The chemical problem at this site is how to cover a small hydrophobic patch surrounded by charge. The target, an acyl carrier protein from Actinomycetes, exposes isoleucine, leucine and phenylalanine side chains, with basic residues along one helix and a run of acidic residues in a neighboring loop. A binder has to bury the nonpolar surface while compensating any charged groups it takes out of water.

The target sequence is: MPESSDRAEVFEGLAHIISNILKIPLDRITEESRITDLALVESIKLLRIAGKMERQFGIELEDDVLFQKAPLGDIANEVVALRRAARDEQRSAA

The starting design, an 87-residue minibinder, is: NINLKILSLLEFLKYAPDKNKFRVIALLIKELEDLRKKGEKIDKKVVEEVIEIFDEARNKNKKEFDEDAQRKLQRQRRKLDELKKEA

In silico complex, binder last:
Amino acid sequence: MPESSDRAEVFEGLAHIISNILKIPLDRITEESRITDLALVESIKLLRIAGKMERQFGIELEDDVLFQKAPLGDIANEVVALRRAARDEQRSAA
Amino acid sequence: NINLKILSLLEFLKYAPDKNKFRVIALLIKELEDLRKKGEKIDKKVVEEVIEIFDEARNKNKKEFDEDAQRKLQRQRRKLDELKKEA
């Protein structure tokens, strides 16, 4: 399985979640986007976004991850890393 | 024993609009957990005040939460309970 498709899957899923909750067209969401630039975002909506990311990707995010001013590409990178760490932990236990 | 960053965040929390309170609460939980990891004392009255504000904001906004947000809020409340127990 190419690792680049894992990254693409994560960013696409993140973009869909953000688009649905913030009501932003999908084509306006890029890896360089910052959530603070996309909309004036209520913290309740950030909780919803983070929770859906956790459920969709099978990870646990730190409580403040979406409250930081990081580009969405950086957030996607963190999600990929968390998924890989979970897979590596399962492989090592075997 | 006064942590200036925690006191500043608590001040922001008291005046933040309800829609922004969960952002400040998340930052407070992280700072309080960092103090706990360092073995530093946590002021129980600060934790109790954060819980009070958290519970009030959660109740005021309960219709806004979906299942995924409720799961994150429950985890945050559990973290606050653990901090209070250790304070």
């Amino acid at each position: 399985m190419p690792e680049s498709s894992d990254r693409a899957e994560v960013f696409e899923g993140l973009a869909h979640i953000i688009s649905n909750i913030l009501k932003i067209p999908l084509d306006r969401i890029t890896e360089e986007s910052r959530i603070t630039d996309l909309a004036l975002v209520e913290s309740i909506k950030l909780l919803r976004i983070a929770g859906k990311m956790e459920r969709q990707f099978g990870i646990e995010l730190e409580d403040d991850v979406l409250f930081q001013k990081a580009p969405l590409g950086d957030i996607a990178n963190e999600v990929v890393a968390l998924r890989r760490a979970a897979r590596d932990e399962q492989r090592s236990a075997a | 024993n006064i942590n200036l960053k925690i006191l500043s965040l608590l001040e922001f929390l008291k005046y933040a609009p309800d829609k922004n309170k969960f952002r400040v609460i998340a930052l407070l939980i992280k700072e309080l957990e960092d103090l706990r990891k360092k073995g530093e004392k946590i002021d129980k009255k600060v934790v109790e005040e954060v819980i009070e504000i958290f519970d009030e904001a959660r109740n005021k906004n309960k219709k806004e939460f979906d299942e995924d947000a409720q799961r994150k809020l429950q985890r945050q409340r559990r973290k606050l309970d653990e901090l209070k127990k250790e304070a």

All structures and binding outcomes here are computational predictions, not experimental measurements.

At the start, the binder's helix 2 lays F22 against target I44 and L47, and R23 and A26 against target F67. Helix 4 supplies A69 and L73 to target L47, along with most of the charge pairing. Binder D66 and D68 face the target's R48, K52 and R55, while binder R71, K72, R75 and K79 face its E54, E60 and D63. Each step mutates the binder and is compared with the parent, meaning the best design up to that point.

The first step is E64K, and the modelled interaction is essentially unchanged, so the parent stays. This helix 3 residue rests on target I44 as either glutamate or lysine, which suggests that the contact uses the aliphatic stem more than the charge. Elsewhere, binder Q76 gains a hydrogen bond to target D63 while binder K72 loses its salt bridge to it.

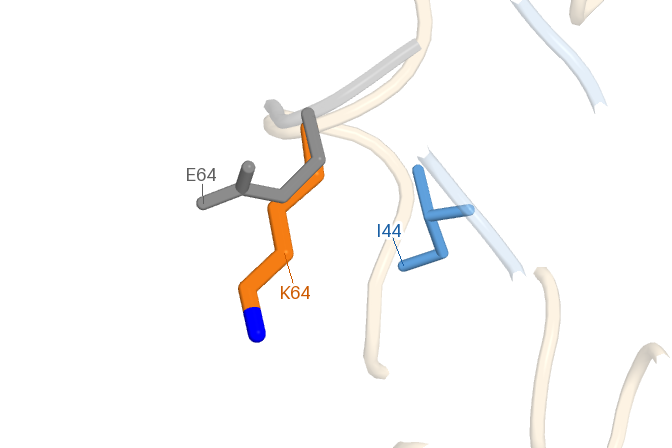
E64K beside target I44, with the old side chain in gray, the new one in orange and target residues in blue. Dashes in these pictures mark polar contacts in a single prediction; a bond that most other predictions lack is treated as absent in the text.

Next comes K72R, a predicted gain that becomes the parent. Both side chains lie across target A50, G51 and E54 and pair with E54. Arginine gives up the lysine's salt bridge to target D63 but hydrogen-bonds to the backbone of target L61, E62 and D63. The likely advantage is the guanidinium group, whose spread of donors can reach along a loop in a way that a compact ammonium group cannot.

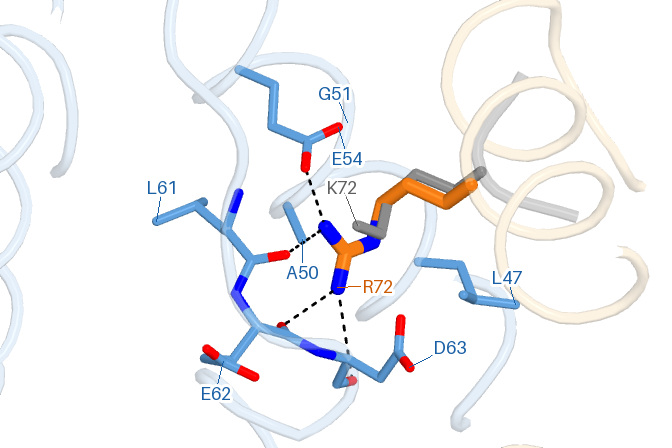
K72R with target A50, G51, E54 and the L61 to D63 stretch.

Combining E64K, D68S and R72W scores far below the parent, and no reliable binding mode emerges. Serine cannot reproduce the salt bridges from binder D68 to target K52 and R55, and tryptophan lacks the charge and donor array of R72. Since E64K was neutral earlier, those two are the likelier culprits, though their shares cannot be separated.

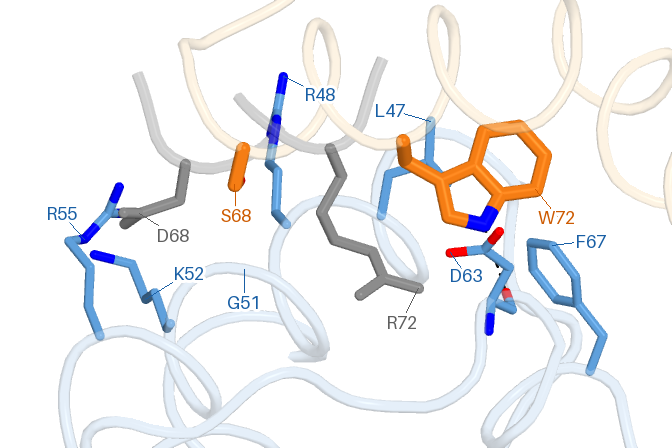
R72W and D68S near target R48, G51, K52, R55 and D63.

With K21R, R23H and D66E together, the calculation shows no real preference, and the parent is retained. Binder position 21 still only grazes target S43, histidine takes over the contact with target F67, and glutamate keeps the salt bridges to target R48 and K52. Each replacement can apparently do its predecessor's job.

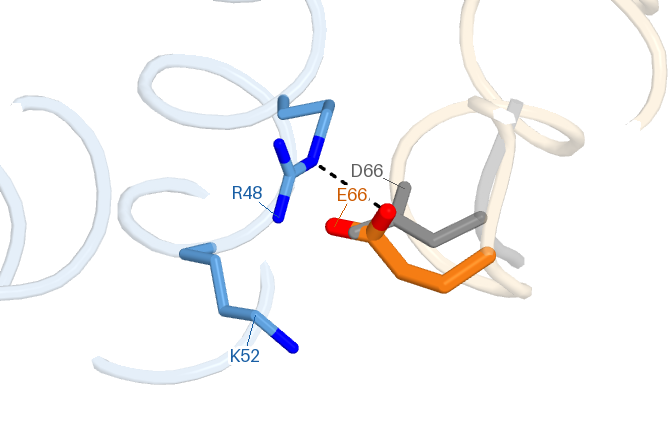
D66E with target R48 and K52.

R71W makes the modelled interaction weaker and is dropped. The helix 4 arginine pairs with target E54 and donates a hydrogen bond to the backbone of target G51, whereas tryptophan finds no lasting contact. Those polar interactions seem to be worth more than the cost of placing a positive charge near target R55.

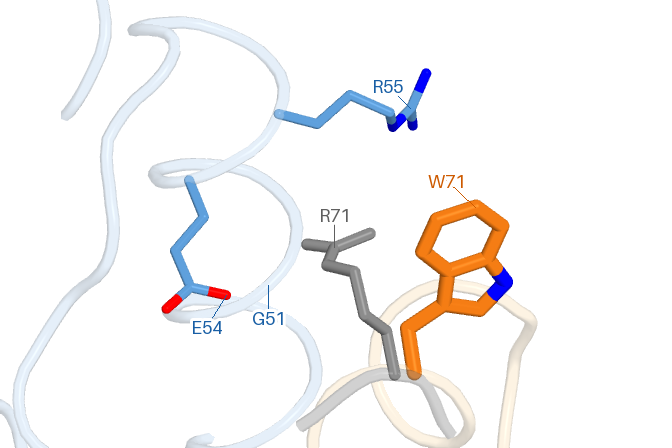
R71W with target G51, E54 and R55.

K19S is favored by the calculation and carried forward. This binder loop residue keeps its hydrogen bonds with target S43, including the one between backbones, while the lysine's contact with target E42 disappears. The contacts offer no clear reason for the gain, although they do suggest that a long side chain is unnecessary here.

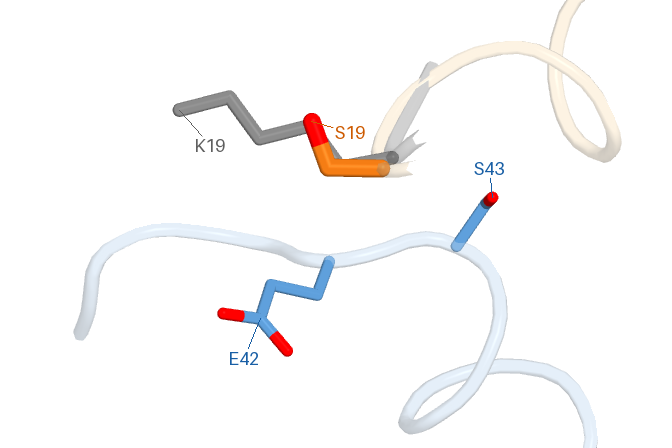
K19S beside target E42 and S43.

D66F brings a large predicted loss, leaving the binder without a dependable placement on the target. The aspartate, in the loop before helix 4, forms salt bridges with target R48 and K52. Phenylalanine puts a bulky, uncharged ring in front of that basic pair. Given that glutamate was tolerated in an earlier combination, negative charge appears to matter more than exact length.

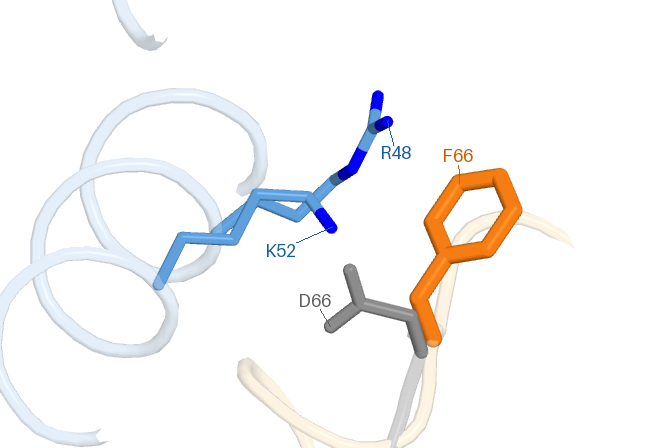
D66F facing target R48 and K52.

Pairing E64K with F65M scores above the parent, and both mutations are kept. Lysine still leans on target I44, but methionine only brushes it, where phenylalanine made fuller contact. Binder K30 also loses a salt bridge to target E62 and its packing against target D64, so the contacts do not explain the improvement. The earlier neutral result for E64K points toward F65M or the combination, but methionine is never tested alone.

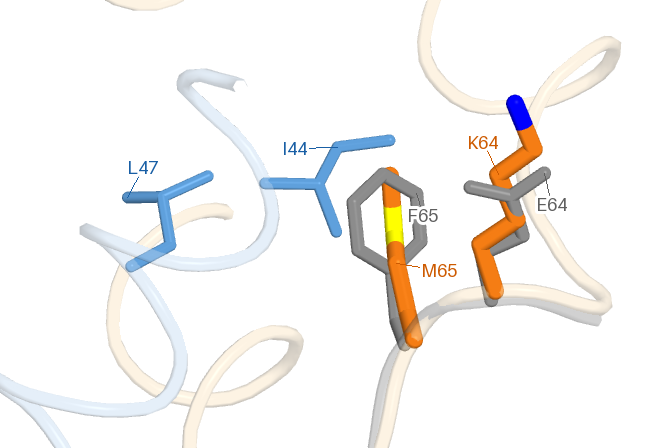
E64K and F65M near target I44 and L47.

The next step makes R72Y, L73I and Q76I in helix 4, and the modelled interaction gets much weaker. Tyrosine still hydrogen-bonds to the backbone of target E62 and D63, but loses the bond to target L61 and the salt bridge to target E54. I73 stays on target L47, while I76 gives up the glutamine's contact with target D63. Losing the arginine's charge is a plausible cause, though any of these mutations could contribute. None is kept.

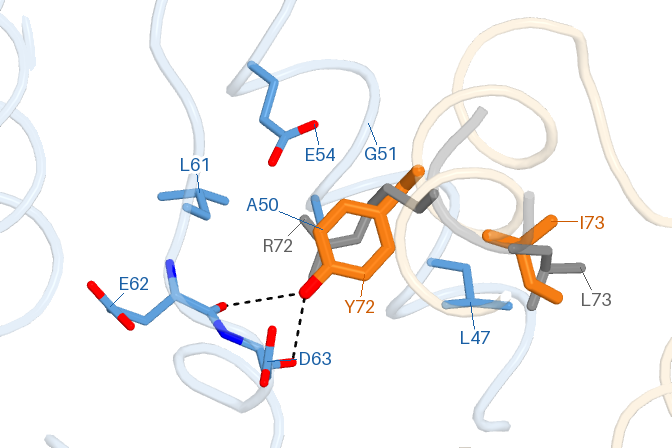
R72Y and L73I with target L47, A50, E54 and L61 to D63.

K30E with L73N is strongly disfavored by the calculation, which can no longer settle on a bound arrangement. In the parent, binder K30 pairs with target D64 and binder L73 sits on target L47. Glutamate would turn that attraction into repulsion, and asparagine would press a polar amide against hydrophobic surface. Either could account for the result.

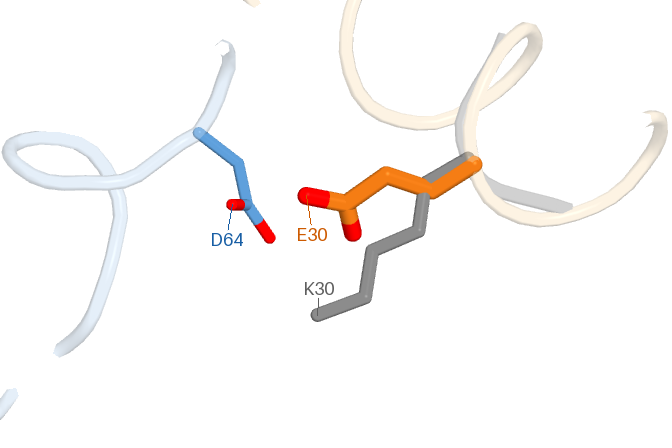
K30E near target D64, with the variant superimposed on the earlier design's pose.

N20K plus E33Q scores level with the parent and is not adopted. Binder position 20 only skims target S43 before and after, and position 33 has no persistent partner. Charge changes at these peripheral sites seem to have little to act on.

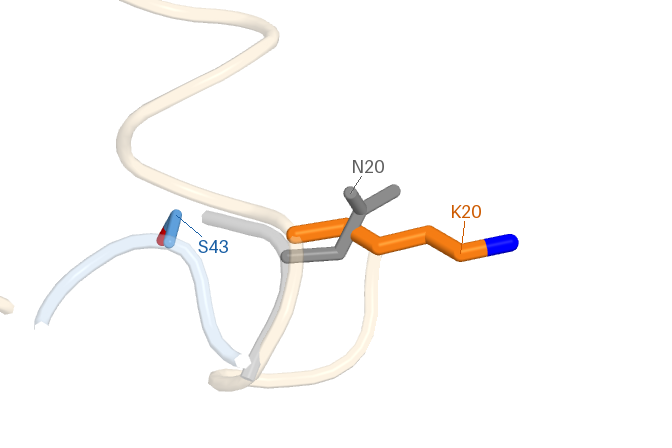
N20K beside target S43.

Trying N20K with R23E again gives neither a predicted gain nor a loss, and the parent stands. K20 remains marginal, and glutamate lies against target F67 as arginine did. Position 23 has now accepted histidine and a charge reversal, so the contact with the ring probably does not depend on a cation.

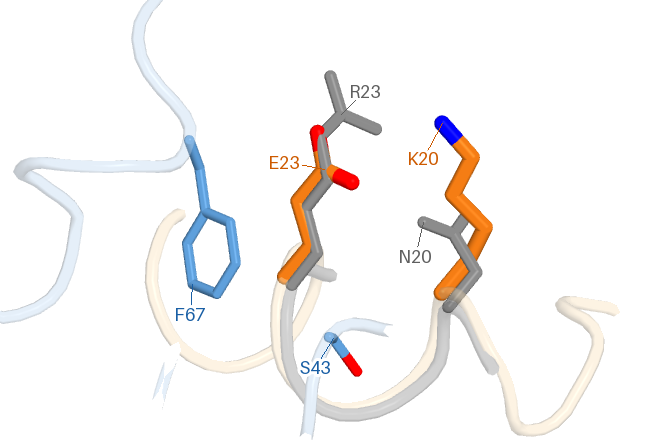
R23E and N20K with target S43 and F67.

The reversion R72K scores below the parent, so arginine stays. Lysine preserves the packing on target A50, G51 and E54 and the salt bridge to E54, but the hydrogen bonds to the backbone of target L61, E62 and D63 vanish. Binder K30 also loses its salt bridge to target D64. With the same preference seen in both directions, positive charge alone looks insufficient at position 72.

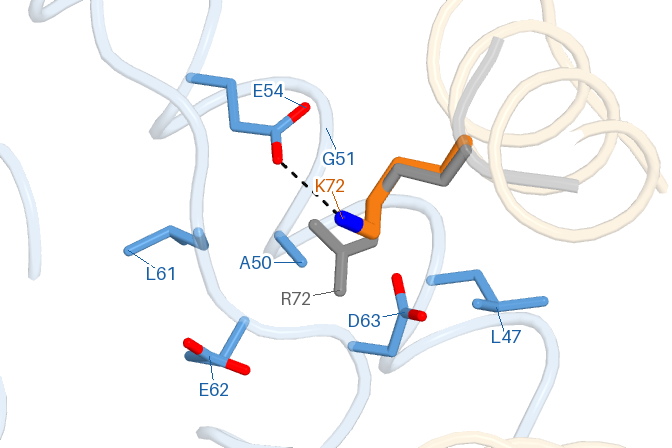
R72K with target A50, G51, E54 and L61 to D63.

For K79I the result is a predicted loss, and the lysine is retained. Farther along helix 4, K79 forms a salt bridge with target D63, which isoleucine hardly reaches. Binder E33 also ends up near that carboxylate, and binder K30 loses its pairing with target D64. The acidic loop is probably left with too little countercharge.

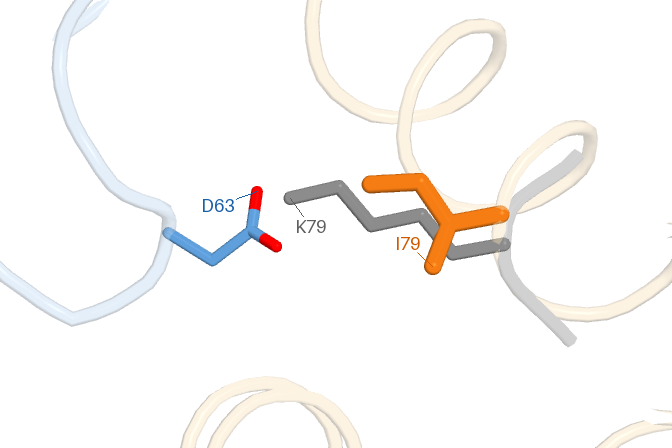
K79I beside target D63.

K64R leaves the modelled interaction about where it was, and the parent keeps its lysine. Arginine maintains the contact with target I44 and adds a salt bridge to target E42. A new ion pair need not pay off, perhaps because it barely repays the cost of displacing water and fixing a flexible side chain.

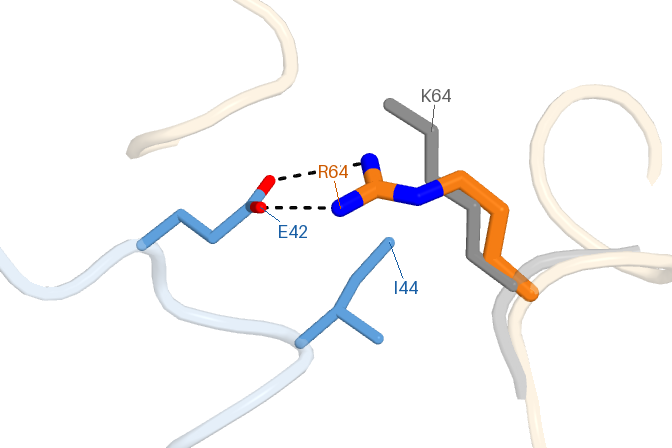
K64R with target E42 and I44.

With I29K, A69V and Q74S, the modelled interaction gets stronger, and this variant becomes the parent. On helix 2, K29 packs against and pairs with target D63, which isoleucine scarcely touched. V69 keeps the alanine's contacts with target L47 and R48 and extends to target I44, while position 74 stays out of contact. Binder K64 also gains a hydrogen bond involving the backbone at its contact with target R48, and binder R72 now touches target L47. Better charge matching and fuller hydrophobic packing are both plausible explanations, but neither is isolated.

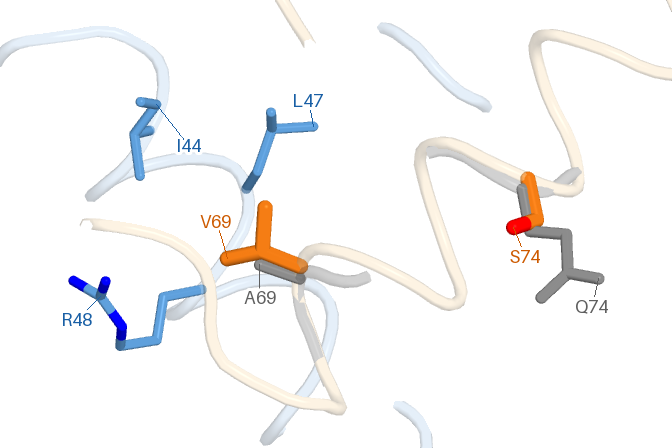
A69V and Q74S, shown with target I44, L47 and R48.

R23E with Q76M makes no appreciable difference to the prediction and is not carried forward. E23 stays on target F67 and adds a hydrogen bond with target S43, while methionine lies against target D63 as glutamine did. Binder K64 picks up a salt bridge to target E42, again without an evident payoff.

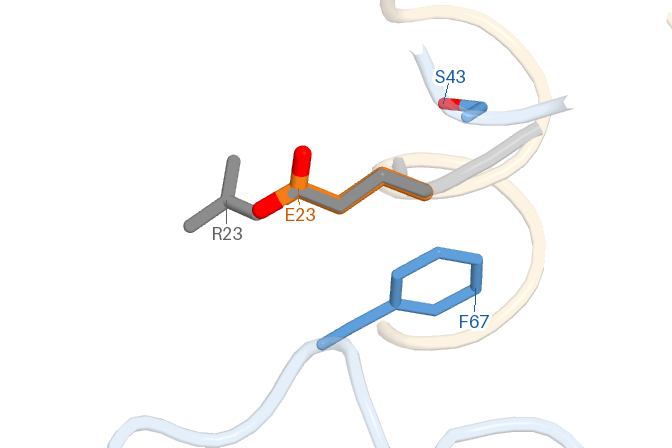
R23E with target S43 and F67.

N59K ties with the parent in the calculation, so asparagine stays. Neither side chain at this helix 3 position engages the target consistently, which fits the lack of effect.

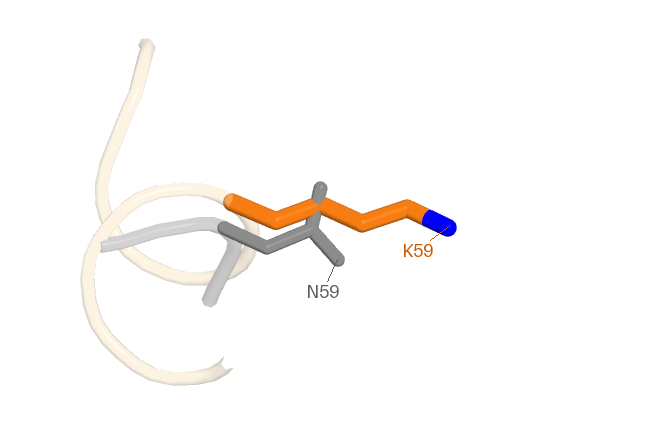
N59K, with no target residue close enough to draw.

S8A also scores about the same as the parent and is left out. Alanine generally suits a helix better than serine, but this helix 1 position makes no sustained target contact with either.

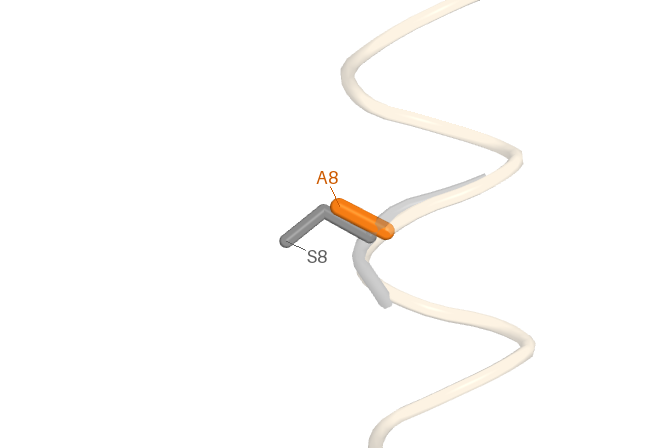
S8A, with no target residue near enough to show.

The best design overall carries K19S, I29K, E64K, F65M, A69V, K72R and Q74S. It scores far above the starting design, and its interface is predicted with confidence.

Its sequence is: NINLKILSLLEFLKYAPDSNKFRVIALLKKELEDLRKKGEKIDKKVVEEVIEIFDEARNKNKKKMDEDVQRRLSRQRRKLDELKKEA

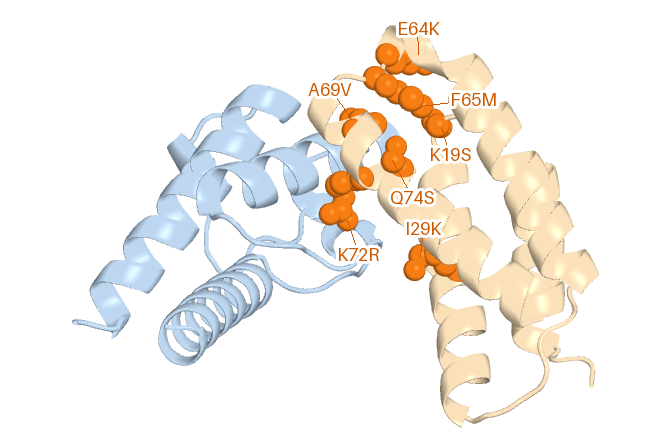
The final complex, with the target in pale blue, the binder in pale orange and side chains that differ from the start as orange spheres.

For this target, the predictions favor a nonpolar center with charges matched on either side. Binder F22, V69 and L73 cover the patch formed by target I44 and L47, and binder A26 meets target F67. Toward the target's R48, K52 and R55, they favor carboxylates at binder positions 66 and 68, with the clearest evidence at 66. Toward the target's E54 and acidic loop, they favor cations: arginine at 71, lysine at 79, and specifically arginine at 72, where it can bond to the loop backbone. Binder K29 and R75 fit the same pattern, though neither is tested alone. At position 19, serine is preferred to lysine and keeps the hydrogen bonds with target S43, while positions 23 and 64 accept either charge.

The main thing the calculations disfavor is trading a paired charge for hydrophobic bulk, as at binder positions 66, 71 and 79. Combinations that put an aromatic ring at 72, or an acid at 30 together with a polar residue at 73, also fare very poorly. Extra salt bridges to target E42, and single mutations away from the interface, bring little predicted benefit.